A leucine exposed on a helix, with lysine, glutamine and glutamate for neighbours, lay within the site that a 92-residue minibinder was modelled to cover on the mRNA interferase YafQ from Pseudomonadota. Every structure and binding outcome described here was computed, not measured.

Target sequence: MLEIVYQSRFKKDATGYANNKKAQKIILETIALLQTGKALPKKYKAHPLTGNYIGYLECHGMPDLHLIYQRSDSAVKLYRVGSHADLF

Starting binder sequence: MLKRLKGMSAKELKKEFKKMFKKEIKELAKLLKENPDDPLARAALDMAYIMQDNFVEEAEKNPSQAVVLRLGSDSLGLMQFEVETVEESQAQ

Structure prediction before any mutation:
């Protein structure tokens, strides 16, 4: 089971969803799946990012709820969560 | 648990948030004690503390604002909460 490292910006991003029960549930489920180290379900459409985000992965557990992260053999680093407009 | 936290000092807000989160955090901590490798419970506990800290920080920045906090759990036993900032109405 992988360690989860929460970046300061991710913590602020996630707090923005405090009034959105559906998004909170999806965020928690995504983190739990990432902890297992297994491939995310296909609906998440996990893929590498390019450009300034080279080395980062992106997934989304529901429309317009994107999570940017990195993973190694021992950890998942959570970088950002938000809408496409807020992150890109 | 709907709470009105308007006008509280940072110390009072921390005490109230600790009180409001106490039951849910205790139950999540119990689940982790019984199954330390439960990834959903770990994520939920991490997020509960993250939200608690951020709400205290926000209230300290804007002490004149009222904050309404609701706590609950869904069918998976996950802590969920809602935050509403209530602006002070005009004196009339």

That leucine was the target's Leu28. In the starting model, binder helix 3 lay across it and reached target residues including Tyr6, Thr15, Ile31 and Ala32, while binder helix 4 met the target around Ala18, Asn19, Lys21 and Leu28. Each candidate carried one mutation in the binder, made on the best design so far.

## Candidate 1: Ala43→Gly

Ala43, in binder helix 3, rested against the target's Ile31. Replacing it with glycine made predicted binding weaker, and the starting design was retained. Gly43 only grazed the target's Leu28, while binder Arg42 and Met51 lost their contacts with target Met1 and Thr15, respectively. The alanine methyl probably filled a small hydrophobic space, and glycine may also have made the helix less stable.

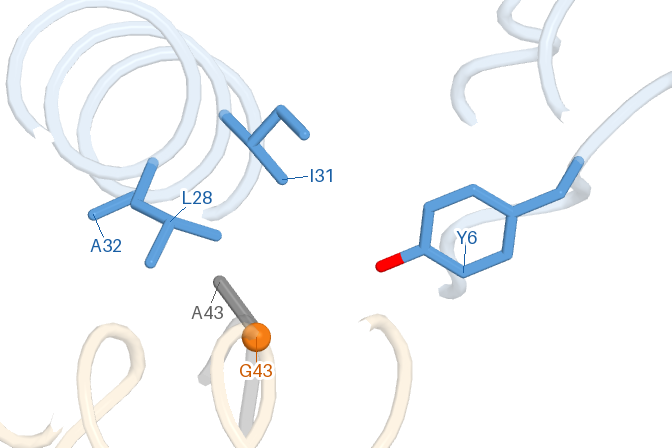
Ala43→Gly, with the old side chain in gray, the new residue in orange and the target's Tyr6, Leu28, Ile31 and Ala32 in blue. Only one of the repeated predictions is pictured each time, with dashes for its possible hydrogen bonds; some don't hold up in repeat predictions, and the text doesn't count them.

## Candidate 2: Asp74→Glu

In binder helix 4, Asp74 just brushed the target's Lys25 before it was lengthened to glutamate. The candidate was superior by the score and became the best design so far. Glu74 had no lasting contact with the target, but the binder shifted: its Ser73 met target Ala18, while its Arg42, Leu78 and Gln80 left target Met1, Leu28 and Lys21, respectively. These contacts did not explain the gain, although glutamate's greater preference for helices may have contributed.

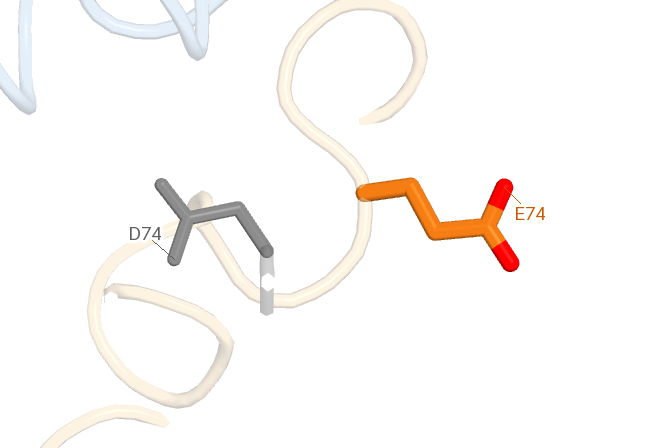
Asp74→Glu, with the old binder laid onto the new pose and no target residue near enough to draw.

## Candidate 3: Met51→Phe

Phenylalanine replaced Met51, a helix 3 residue that lay against the target's Thr15 and Ala18. Predicted binding was essentially unchanged, so methionine stayed. The ring kept both contacts and added target Gln24, and a shift in pose brought binder Glu74 to target Lys21 and binder Leu76 to Gln24. The added contacts were with polar side chains and perhaps buried too little hydrophobic surface to matter.

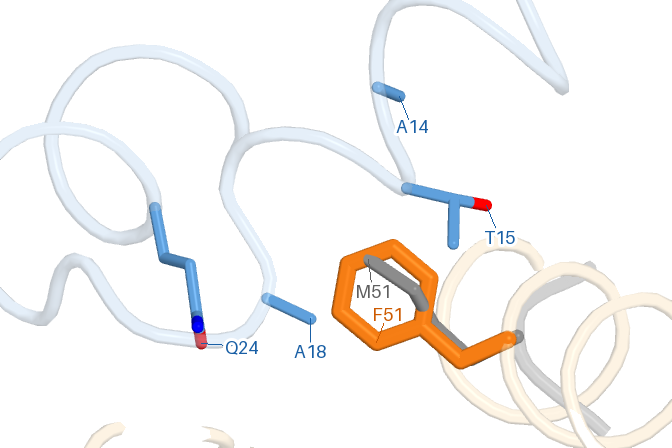
Met51→Phe beside the target's Ala14, Thr15, Ala18 and Gln24.

## Candidate 4: Glu84→Asn

Glu84, in binder helix 4, had no persistent partner on the target and was changed to asparagine. The two designs were about level by the score, and the mutation was not kept. Asn84 found no partner either, which probably explains why losing the charge mattered so little.

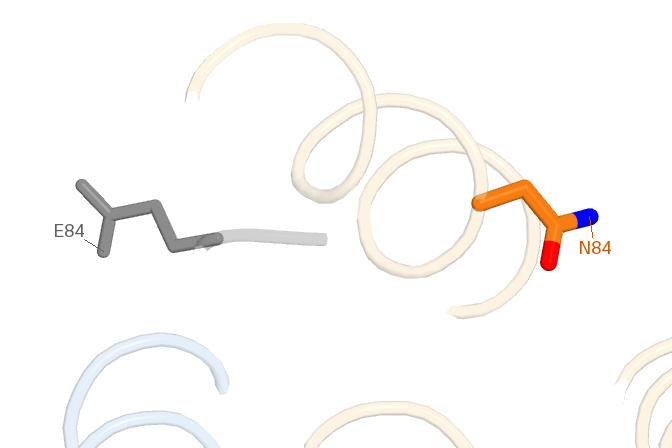
Glu84→Asn, with the old binder superposed on the new pose and no target residue within drawing range.

## Candidate 5: Glu82→Phe

Glu82 of binder helix 4 had formed a salt bridge with the target's Lys21 at the start, but in the best design so far it merely skimmed target Lys25. With phenylalanine in its place, predicted binding was far stronger, and the mutation was carried forward alongside Glu74.

Phe82 settled against the target's Gln24 and Leu28, and the pose shifted. Binder Ala43 now reached Leu28 as well, and binder Glu74 met target Asn19. In exchange, binder Asn54 gave up its hydrogen bonds to target Thr15 and the Lys11 backbone, and binder Phe55 left Thr15. Covering the exposed leucine with nonpolar groups from both helices probably outweighed those losses.

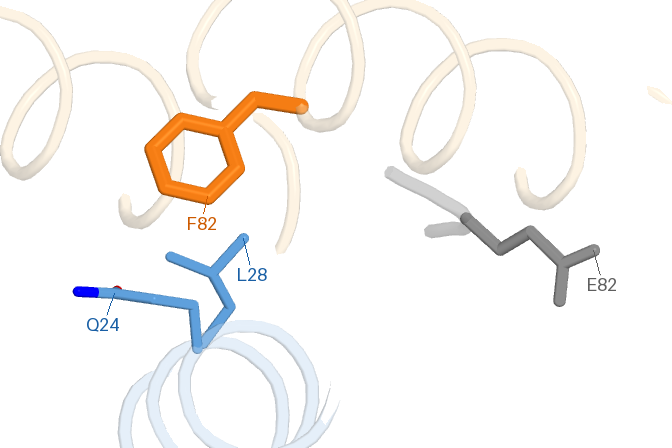
Glu82→Phe near the target's Gln24 and Leu28, with the old binder laid onto the new pose.

## Candidate 6: Phe82→Leu

The binder's new Phe82, in contact with target Gln24 and Leu28, was exchanged for leucine. This left predicted binding about where it had been, and phenylalanine remained. Leu82 held on to Leu28 but not Gln24, while binder Met51 gained target Ala18 and binder Glu74 formed a hydrogen bond with target Asn19. Hydrophobic cover for Leu28 therefore seemed to matter more than an aromatic ring.

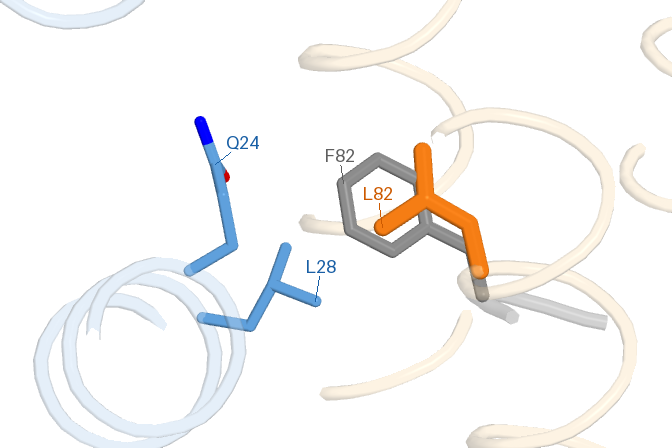
Phe82→Leu with the target's Gln24 and Leu28.

## Candidate 7: Glu12→Gln

Glu12, in binder helix 2, made no sustained contact with the target and was swapped for its neutral counterpart, glutamine. By the score there was little to choose between them, so glutamate stayed. Gln12 also remained out of contact, suggesting that this charge played little part in the interface.

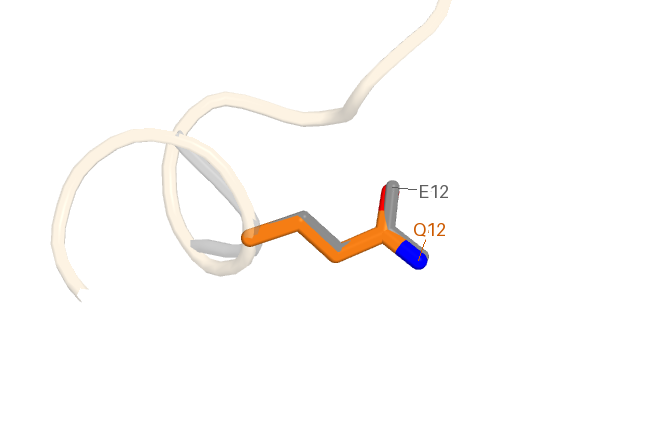
Glu12→Gln, with no target residue close enough to show.

## Candidate 8: Leu78→Glu

Leu78 of binder helix 4, which by now lay against the target's Ala18 and Gln24, was mutated to glutamate. Predicted binding became far weaker, and leucine was retained. Glu78 made only a glancing contact with target Lys25, and binder Ala43, Glu74 and Phe81 lost target Leu28, Asn19 and Lys21, respectively. Binder Asn54 recovered its hydrogen bonds and Phe55 returned to target Thr15, without making up the loss. A carboxylate is costly to remove from water, so it probably could not occupy the leucine's place, loosening helix 4.

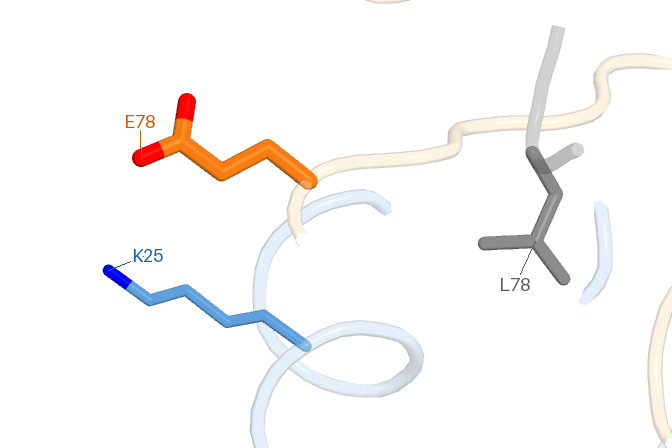
Leu78→Glu near the target's Lys25, with the old binder superposed on the new pose.

## Candidate 9: Pro39→Ser

Serine replaced Pro39 of binder helix 3, which touched the target's Met1, Ala32 and Gln35 and made a backbone hydrogen bond to Gln35. The result was comparable by the score, and proline stayed. Ser39 lost Met1 and that bond, but still touched Ala32 and Gln35 and formed a hydrogen bond to the Ala32 backbone. The two small residues apparently offered similar value at this end of the site.

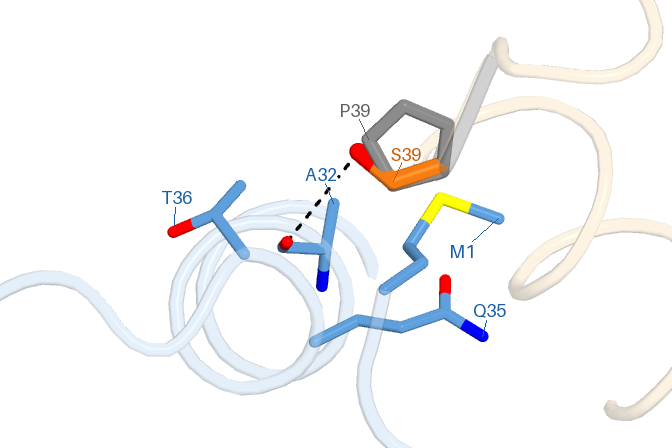
Pro39→Ser among the target's Met1, Ala32, Gln35 and Thr36.

## Candidate 10: Phe81→Tyr

Phe81, in binder helix 4, leaned on the target's Lys21 and Lys25, and the change to tyrosine added a hydroxyl to its ring. Predicted binding hardly moved, so the mutation was set aside. Tyr81 contacted the same lysines. Either ring could presumably lie along their hydrocarbon stems, with the hydroxyl adding little.

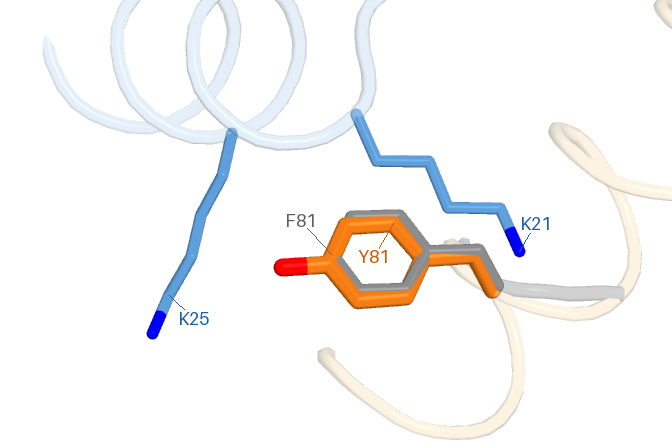
Phe81→Tyr beside the target's Lys21 and Lys25.

## Candidate 11: Ile50→Phe

Ile50 of binder helix 3, seated against the target's Tyr6 and Lys11, was enlarged to phenylalanine. This candidate was inferior by the score and was dropped. Phe50 touched the same residues, so the contacts alone did not account for the loss. The broad, flat ring may have fitted the space less well than the compact isoleucine.

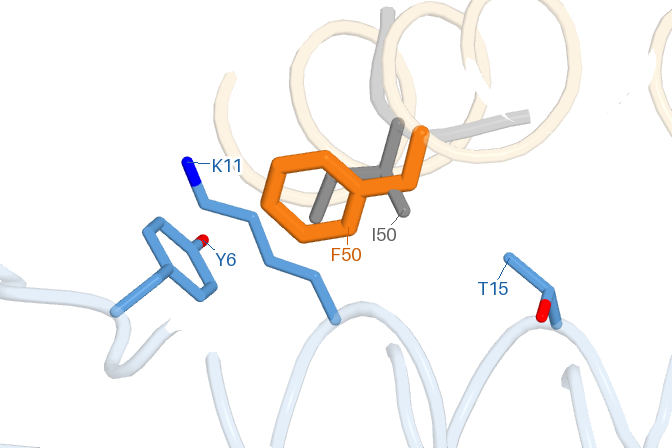
Ile50→Phe with the target's Tyr6, Lys11 and Thr15.

## Candidate 12: Met47→Val

Met47, in binder helix 3, spanned the target's Ala14 and Leu28 and was shortened to valine. No appreciable change in predicted binding followed, and methionine was kept. Val47 retained Leu28 but not Ala14, and binder Leu78 lost target Ala18. A smaller hydrophobic residue seemed adequate here, perhaps because it still reached Leu28.

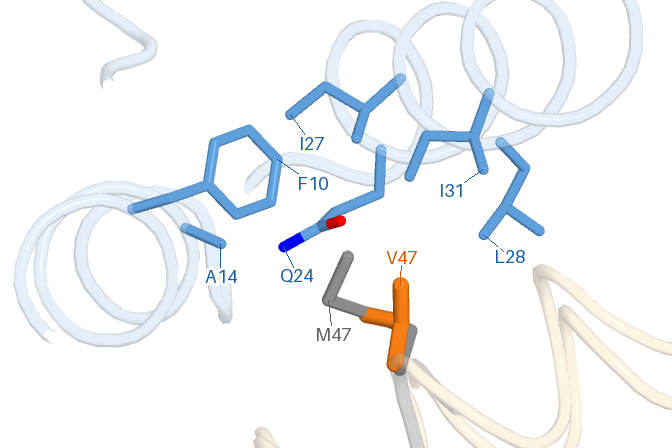
Met47→Val amid the target's Phe10, Ala14, Gln24, Ile27, Leu28 and Ile31.

## Candidate 13: Met47→Leu

The same binder methionine, touching target Ala14 and Leu28, was next changed to leucine. The candidate was roughly equal by the score to the best design so far and was not adopted. Leu47 contacted the target's Ile27, Leu28 and Ile31, while binder Ala43 lost Leu28 and binder Leu78 lost target Ala18. The hydrophobic packing appeared to have been redistributed with no net benefit.

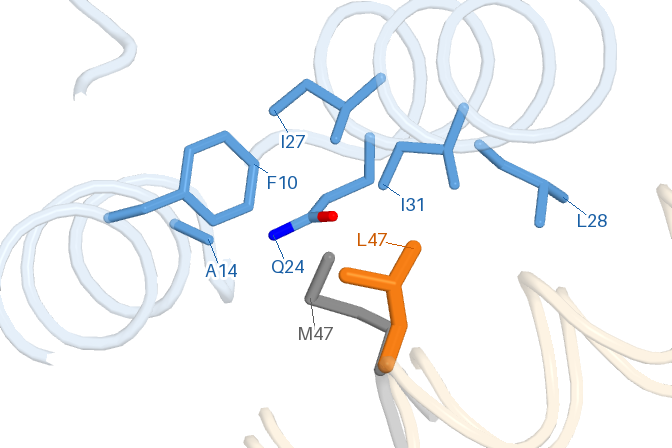
Met47→Leu amid the target's Phe10, Ala14, Gln24, Ile27, Leu28 and Ile31.

## Candidate 14: Phe82→Asn

Asparagine took the place of binder Phe82, which covered the target's Gln24 and Leu28. Much weaker predicted binding resulted, and phenylalanine stayed. Asn82 scarcely reached either residue, and binder Ala43 and Glu74 lost target Leu28 and Asn19, respectively. Binder Met51 gained target Ala18, and the hydrogen bonds of binder Asn54 returned. The short, polar amide was probably unable to shield Leu28 as phenylalanine or leucine had.

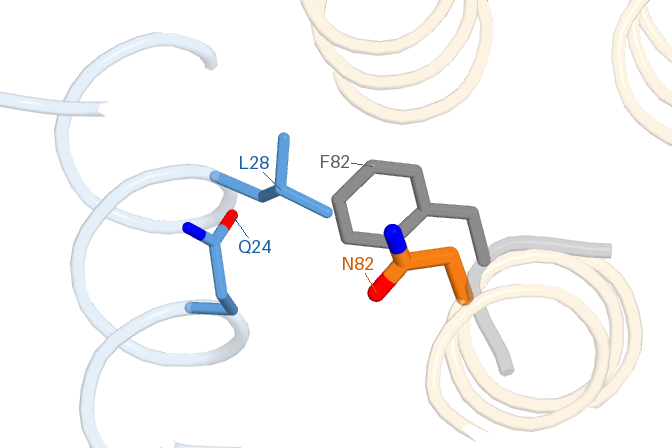
Phe82→Asn near the target's Gln24 and Leu28.

## Candidate 15: Ala43→Trp

Ala43 of binder helix 3, now tucked against both Leu28 and Ile31 of the target, was replaced with tryptophan. By the score this was far inferior, and alanine was retained. The binder could not be placed reliably on the target, so no new contacts could be assigned. The bulky indole most likely had no room; together with the glycine result, this suggested a space about the size of a methyl group.

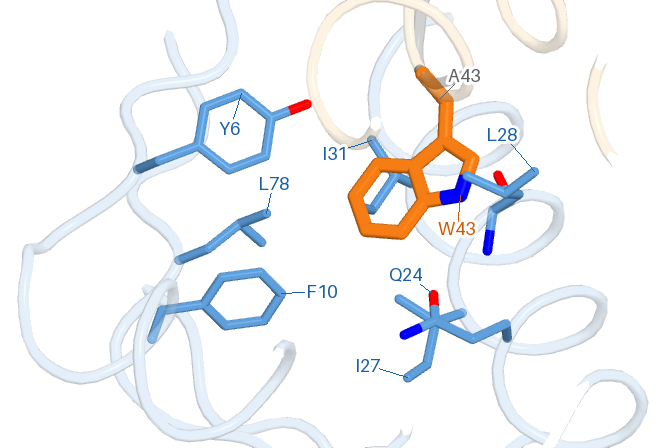
Ala43→Trp, with the variant laid onto the earlier design's pose near target residues including Tyr6, Phe10, Ile27, Leu28 and Ile31.

## Candidate 16: Phe82→His

Binder Phe82, lying on the target's Gln24 and Leu28, was mutated to histidine. Predicted binding was far weaker, and the mutation was discarded. His82 made no stable contact with the target, and binder Leu40, Ala43 and Leu78 lost target Glu29, Leu28 and Ala18, respectively. As with asparagine, binder Met51 gained target Ala18 and binder Asn54 regained its hydrogen bonds. Histidine is aromatic but polar, which supported the inference that this position depended on hydrophobicity.

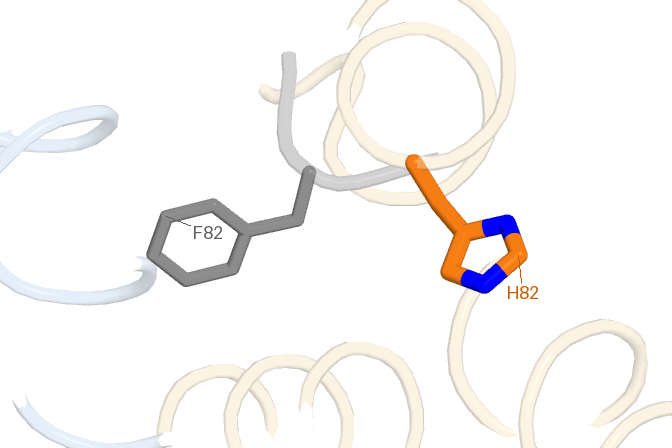
Phe82→His, with the old binder laid onto the new pose and no target residue near enough to draw.

## The resulting design and the target's preferences

The best design overall was candidate 5, carrying Asp74→Glu and Glu82→Phe. Its predicted binding was far stronger than that of the starting design, and its interface was modelled with confidence.

Final binder sequence: MLKRLKGMSAKELKKEFKKMFKKEIKELAKLLKENPDDPLARAALDMAYIMQDNFVEEAEKNPSQAVVLRLGSESLGLMQFFVETVEESQAQ

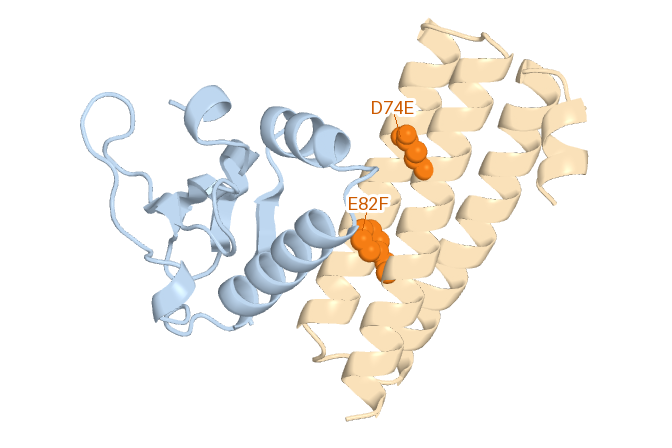
The whole final complex, with the target in pale blue, the binder in pale orange and the side chains from Asp74→Glu and Glu82→Phe as orange spheres.

The predictions favored a binder that enclosed the target's Leu28 with nonpolar side chains, here Leu40, Ala43 and Met47 from helix 3 and Phe82 from helix 4. Binder position 82 called for a hydrophobic residue, with phenylalanine and leucine serving about equally. Alanine was preferred at 43, isoleucine over phenylalanine at 50, leucine over glutamate at 78 and, for unclear reasons, glutamate over aspartate at 74. There was more freedom at 47 (methionine, valine or leucine), 51 (methionine or phenylalanine), 39 (proline or serine) and 81 (phenylalanine or tyrosine).

Around this core, binder Asp46 formed a hydrogen bond with target Tyr6 and binder Glu58 a salt bridge with target Lys12, though neither was tested by mutation. The hydrogen bonds of binder Asn54 seemed a poor substitute for hydrophobic packing, since they reappeared only in candidates with far weaker predicted binding. Above all, the predictions favored avoiding polar or charged side chains at binder position 82, a negative charge at 78, extra bulk at 50, and either glycine or a large side chain at 43.